# Substitutions in a nanobody against D-ribose pyranase

This site on D-ribose pyranase poses a mixed chemical problem. Hydrophobic side chains lie among charged ones across helix, loop and strand, so a binder must cover nonpolar surface while satisfying the polar groups beside it.

Target sequence: MLKTGILNPQILSLLSRVRHTNTIVIADRGFPFWSMIETIDISLIDDMPKVLDVLRAIREQSIFGKAWMAQEFLENNSQTIVDSFATAFERISLAHEPHEQFKKRVPHAIGLIRTGETIQYANIILESA

Starting nanobody: EVQLVESGGGLVQPGGSLRLSCAASGRTSWVLSMAWYRQAPGKGRELVAGITSNGDTNYADSVKGRFTISRDNAKNTLYLQMNSLRPEDTAVYYCVATPNYYPRLSEWENPENAYWGQGTLVTVSS

Predicted starting complex, target first:
Amino acid sequence: MLKTGILNPQILSLLSRVRHTNTIVIADRGFPFWSMIETIDISLIDDMPKVLDVLRAIREQSIFGKAWMAQEFLENNSQTIVDSFATAFERISLAHEPHEQFKKRVPHAIGLIRTGETIQYANIILESA
Amino acid sequence: EVQLVESGGGLVQPGGSLRLSCAASGRTSWVLSMAWYRQAPGKGRELVAGITSNGDTNYADSVKGRFTISRDNAKNTLYLQMNSLRPEDTAVYYCVATPNYYPRLSEWENPENAYWGQGTLVTVSS
């Protein structure tokens, strides 16, 4: 067994393949399925795992410089939730854009990790530094 | 829409202090990062200081140690405490807000989706 960090072998494989400017997606429970990219579905039940659990785990293993989320995340969630996500990004810059524009980035990602997250529009696209 | 209204500008002697305020109204839950810019006569706008909703701050080198940016998220108000003012600090100071999270100074070079206030004049002269 690995001593620390991510135990999931599919996520480890994905992260080992990430190169400069590649993107990956961390998706909430309801985000659409894209048949053209690798999907690693780790959802067990509602909120297990959460998007921020995955974000924190992969940030410890890989360097990301920029992220995107939907503008609708800001519209549909409390300031407390919005701030908790912003804090979790630390030094990763975050841009918000309309959900339709956000979704157009997804086919270009090298993989998507699906969670059980119930917070609306909580999907994150991360770009490797 | 976010509307920004600055106040607190005025005339001050070198070495003096001023506190600028910026009241934000409208869709303020969308504001993740705020900043102060300034524009001296005949010059472009330059970043003075930036702050995120979770309290990370960034300062231009020219103001470090003299200026302090802060925000009150409950009141949606941004502040700039300016101490040890110099004649070169004379400028129109602008409040800026964006829905983007800008933890580093470099993101403020070309802010996206930014709302700007009308500005408040600060004059530093004897």

All structures and binding changes here are computed from modelled interfaces, not measured. Numbering runs sequentially along each chain, without an antibody scheme. Each variant is compared with the template, the best design so far.

## 1. Position 99

The substitution is P to L at position 99, in CDR3. The starting design has no reliable pose, so the proline's contacts are unknown. Predicted binding is improved, and this variant becomes the template. The backbone of L99 hydrogen-bonds to target H96, suggesting that removing proline's ring frees the main chain to fit the site.

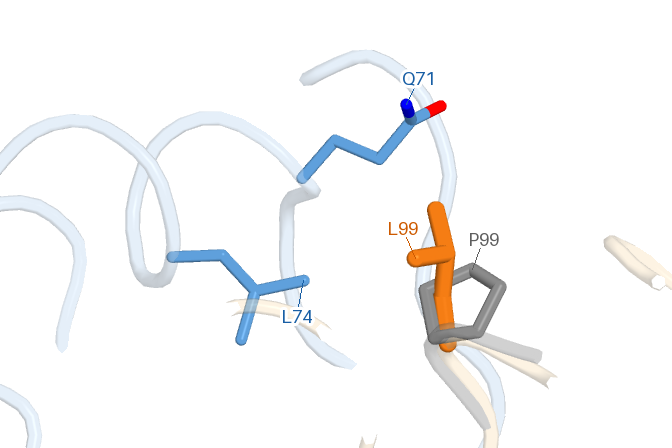
P to L at position 99, with the old side chain gray, the new one orange and target Q71 and L74 blue. Each close-up shows one of several predicted models, with close polar atoms joined by dashes; a bond that most other predictions lack is treated as absent in the text.

## 2. Positions 30 and 104

W to I at position 30 (CDR1) accompanies R to D at position 104 (CDR3). W30 rests on target L74 and E75, hydrogen-bonding to the L74 backbone. R104 lies against target R91 and bonds to the G65 and R91 backbones. The pair is predicted to impair binding severely, and no dependable pose emerges. Aspartate may suit backbone carbonyls poorly, but either substitution could be responsible.

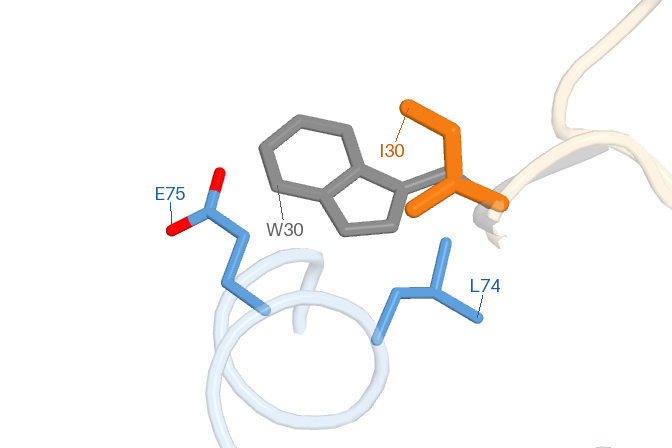
W to I at position 30, beside target L74 and E75.

## 3. Position 30

W to S at position 30 removes the ring lying on target L74 and E75. Predicted binding is essentially unchanged, and the template stays. S30 still touches L74, and binder S29 meets target Q79, while binder L32 and N54 lose target H96 and T87, respectively. The indole appears dispensable.

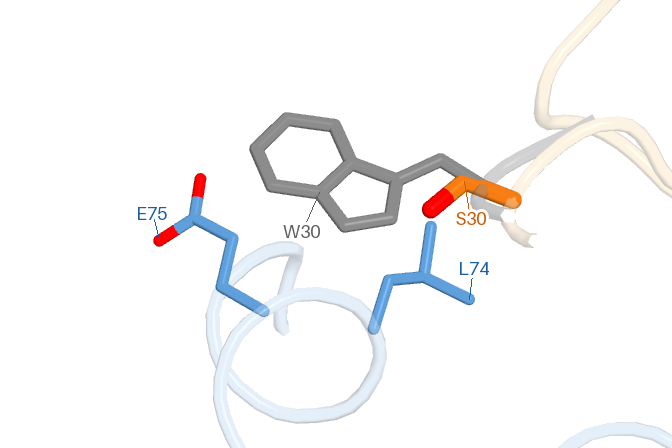
W to S at position 30, with target L74 and E75.

## 4. Positions 101 and 103

In CDR3, Y to H at position 101 joins P to Y at position 103. Y101 contacts target A86, F89 and L94 and hydrogen-bonds to the E90 and L94 backbones. P103 covers target R91, I92 and S93, its backbone bonding to R91. Expected affinity falls sharply, leaving no credible pose. Two closely fitted residues are probably disturbed, though their effects cannot be separated.

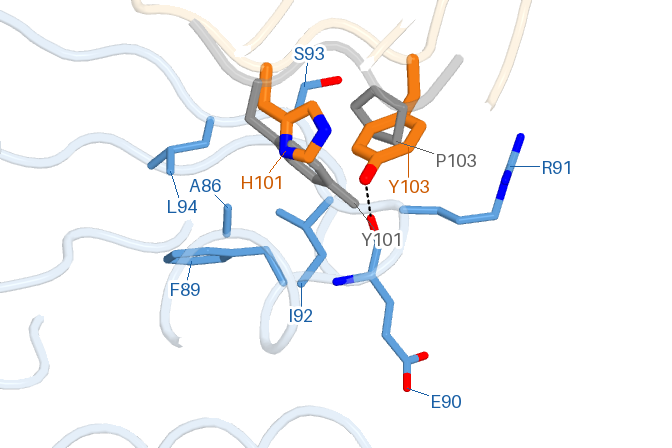
Y to H at position 101 and P to Y at position 103, with target A86 and F89 through L94.

## 5. Position 54

N to G at position 54 removes a CDR2 side chain that touches target T87. Predicted binding is greatly reduced, and the pose becomes uncertain. Variant 3 loses that contact harmlessly, so glycine's flexibility is a likelier cause.

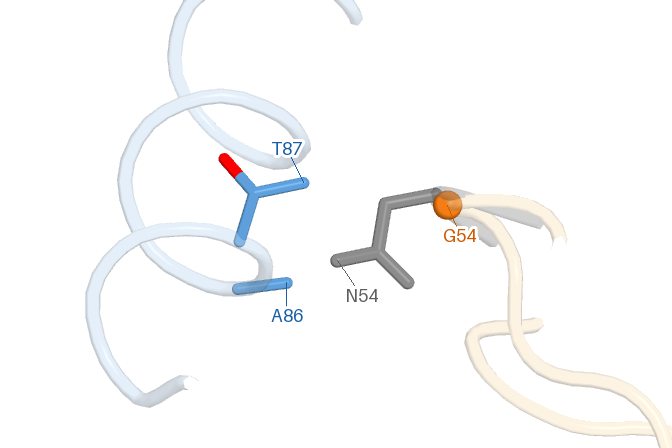
N to G at position 54, near target A86 and T87.

## 6. Positions 30 and 53

This variant combines W to L at position 30 with S to V at position 53 (CDR2). W30 lies on target L74 and E75, while S53 grazes target D83 and A86. It roughly matches the template in silico and is not kept. L30 retains L74, and V53 remains peripheral. Binder E107 gains a hydrogen bond to target S93, while the binder's L32 and N54 contacts lapse. Both positions seem to tolerate these aliphatic replacements.

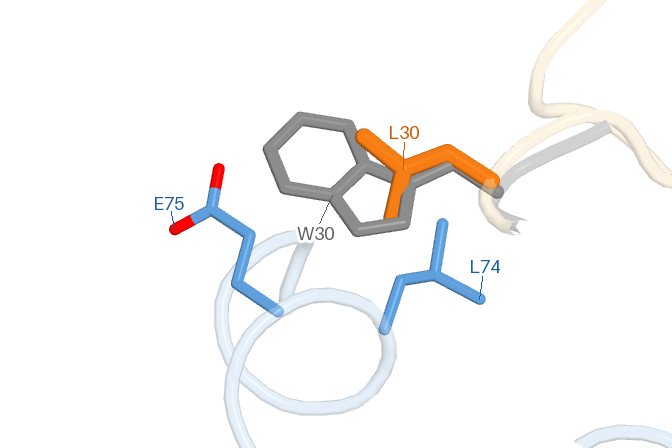
W to L at position 30, alongside target L74 and E75.

## 7. Positions 101 and 107

Y to V at position 101 comes with E to H at position 107, also in CDR3. Y101 sits against target A86, F89 and L94, and E107 against target S93. The variant underperforms in silico.

V101 keeps A86 and L94 but loses F89 and the hydrogen bond to target E90, while H107 still touches S93. Packing shifts around binder L32 and L99, and two CDR1 hydrogen bonds disappear. Valine's shorter reach plausibly contributes, although it is not tested alone.

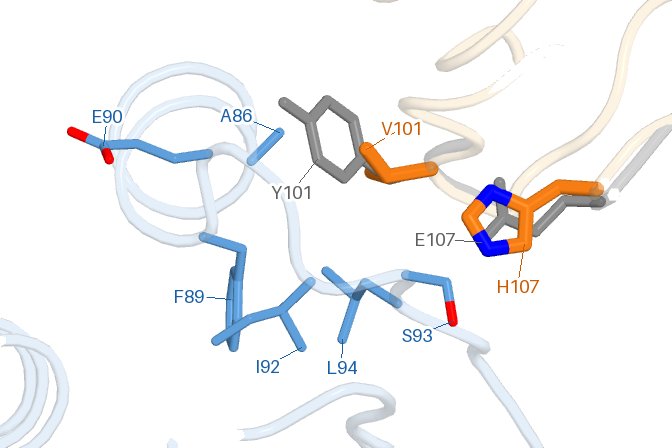
Y to V at position 101 and E to H at position 107, with target A86, F89, E90 and I92 through L94.

## 8. Position 104

R to G at position 104 removes the side chain bonded to the backbones of target G65 and R91. Expected affinity is about the same, and the template keeps arginine. G104 only brushes R91, and the binder's L32 and N54 contacts drop away. Arginine's hydrogen bonds may barely repay the cost of immobilizing and desolvating it.

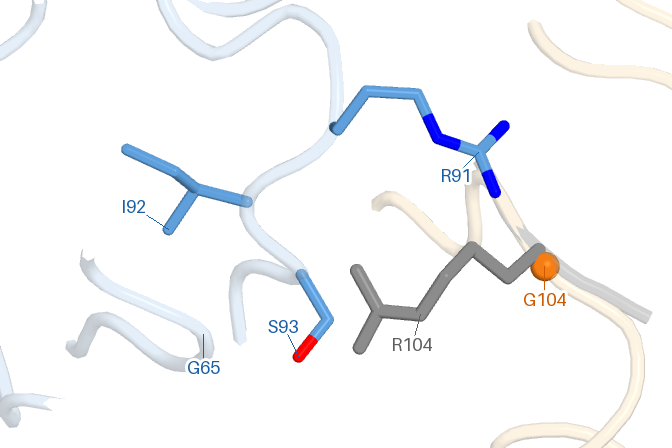
R to G at position 104, with target G65, R91, I92 and S93.

## 9. Position 56

D to Y at position 56 replaces a CDR2 residue with no consistent target contact. The substitution is expected to enhance affinity greatly and enters the template.

Y56 lies against target E90 and R91. Binder E107 gains a hydrogen bond to target S93, while binder L32 and N54 lose their packing. The ring probably covers the nonpolar stems of the two charged residues, and removing a negative charge near E90 may also help.

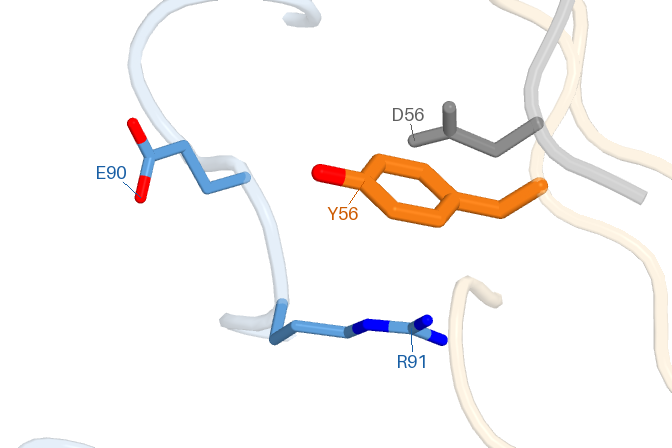
D to Y at position 56, beside target E90 and R91.

## 10. Position 29

S to R at position 29 alters a CDR1 residue whose backbone hydrogen-bonds to target Q79. Predicted binding holds about level, so serine stays. R29 makes the same bond, which presumably needs no particular side chain.

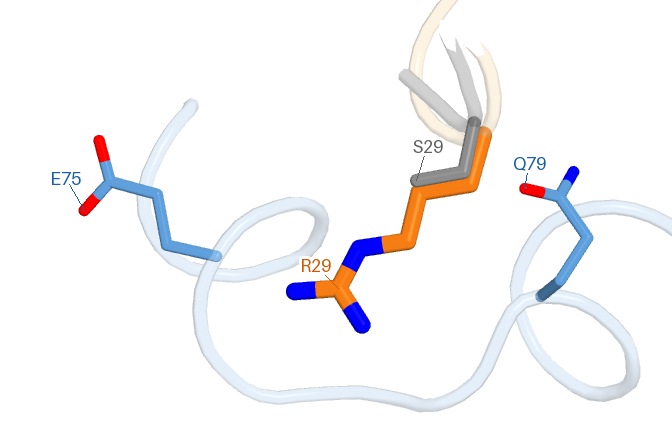
S to R at position 29, with target E75 and Q79.

## 11. Positions 99 and 107

L to F at position 99 is paired with E to D at position 107. In this template, L99 contacts target Q71 and L74, while E107 touches and hydrogen-bonds to target S93. The variant outperforms the template in silico, and both substitutions carry forward.

F99 only skims target L74 and H96, and D107 keeps the S93 bond. Binder W30 gains contact with target Q71 but loses its bond to L74. These contacts do not explain the gain, and neither substitution can be credited alone.

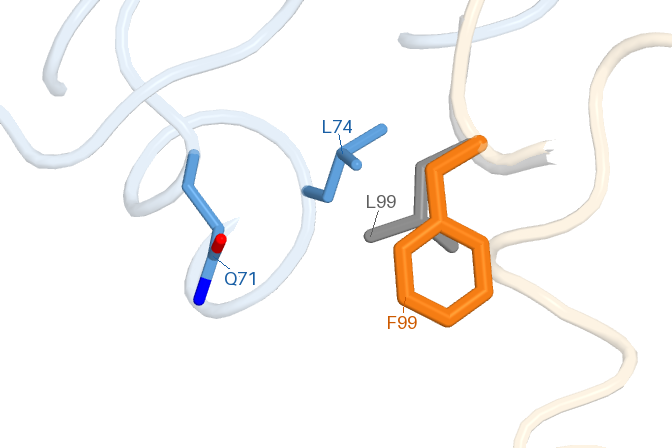
L to F at position 99, near target Q71 and L74.

## 12. Position 29

S to F at position 29 places a ring on the residue whose backbone bonds to target Q79. This is predicted to impair binding heavily, and no trustworthy pose results. Since arginine is tolerated, the trouble may be the ring's rigid, nonpolar bulk rather than length.

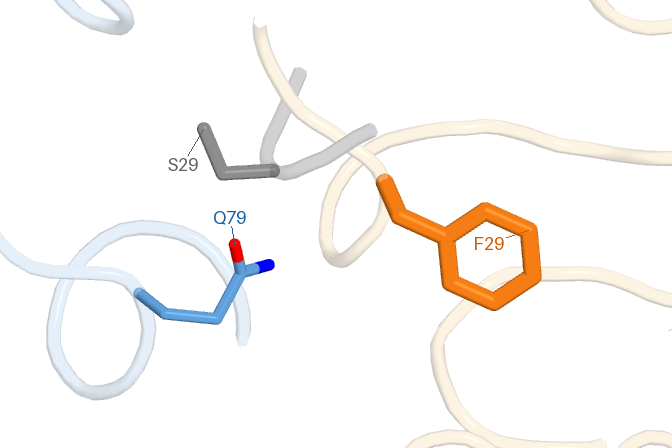
S to F at position 29, laid onto the template's pose beside target Q79.

## 13. Positions 54 and 103

N to I at position 54 accompanies P to N at position 103. N54 now grazes target A86 and T87, while P103 spans target E90 through S93. Predicted binding is much reduced.

I54 settles against A86 and T87. N103 hydrogen-bonds to the target's E90 and I92 backbones but packs only against R91, and binder Y101 and R104 each lose a contact. Losing proline's shape may loosen CDR3, though isoleucine could also be responsible.

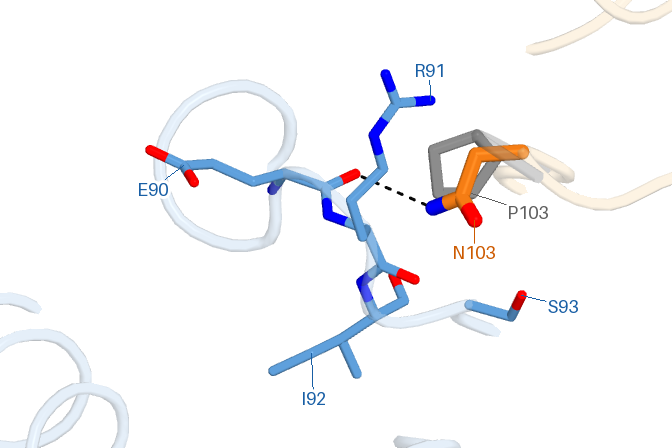
P to N at position 103, with target E90 through S93.

## 14. Position 56

Y to E at position 56 exchanges the ring on target E90 and R91 for a carboxylate. The change is expected to reduce affinity. E56 forms a salt bridge with R91, and binder S29 loses its bond to target Q79. An ion pair beside acidic E90 apparently cannot replace aromatic packing.

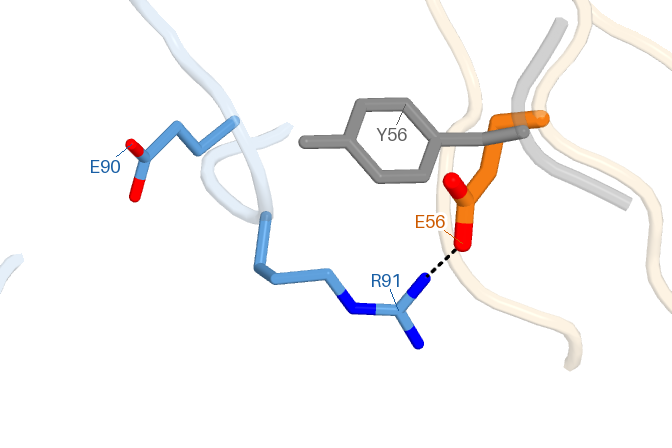
Y to E at position 56, with target E90 and R91.

## 15. Position 101

Y to M at position 101 replaces a ring that now contacts target A86, F89, E90, I92 and L94 and hydrogen-bonds to the A86 and E90 backbones. Predicted binding drops steeply, with no reliable pose. Hydrophobicity alone seems insufficient, as methionine offers neither a flat ring nor a hydroxyl.

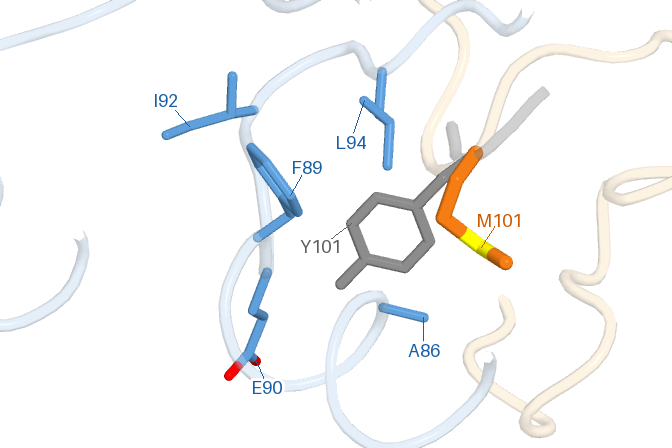
Y to M at position 101, among target A86, F89, E90, I92 and L94.

## 16. Positions 56 and 100

Y to V at position 56 joins N to Y at position 100 (CDR3). Y56 covers target E90 and R91, while N100 touches target A95 and hydrogen-bonds to the H96 backbone. In silico, the variant underperforms by a wide margin.

V56 makes no stable contact, and Y100 lies on A95 and H96 without the hydrogen bond. Binder S29 and N113 lose their bonds too, although binder S53 gains one to target D83. Lost packing and lost polar contacts may both contribute.

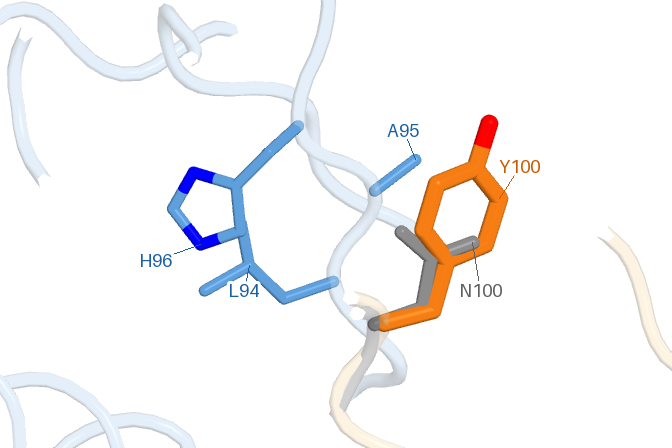
N to Y at position 100, with target L94, A95 and H96.

## What the target wants

The best design is variant 11, with predicted binding far better than the start's and a confidently modelled interface. Its net substitutions are D to Y at position 56, P to F at position 99 and E to D at position 107.

Final nanobody: EVQLVESGGGLVQPGGSLRLSCAASGRTSWVLSMAWYRQAPGKGRELVAGITSNGYTNYADSVKGRFTISRDNAKNTLYLQMNSLRPEDTAVYYCVATFNYYPRLSDWENPENAYWGQGTLVTVSS

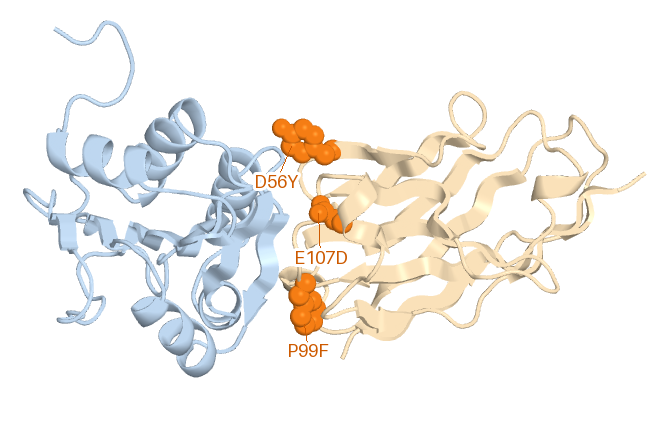
The final complex, with the target pale blue, the binder pale orange and side chains differing from the start as orange spheres.

The predictions favor a binder whose CDR3 follows the target from E90 to H96. Binder Y101 supplies a ring for the hydrophobic patch and a hydroxyl for the backbone, with compact P103 alongside and N100, R104, D107 and N113 adding hydrogen bonds. In CDR2, they favor tyrosine at position 56, covering target E90 and R91.

Binder positions 30 and 104 each tolerate a much smaller residue, although isoleucine and aspartate there fare poorly together. The predictions argue against proline at binder position 99, glycine at 54, phenylalanine at 29, an acid at 56 and replacing the tyrosine at 101.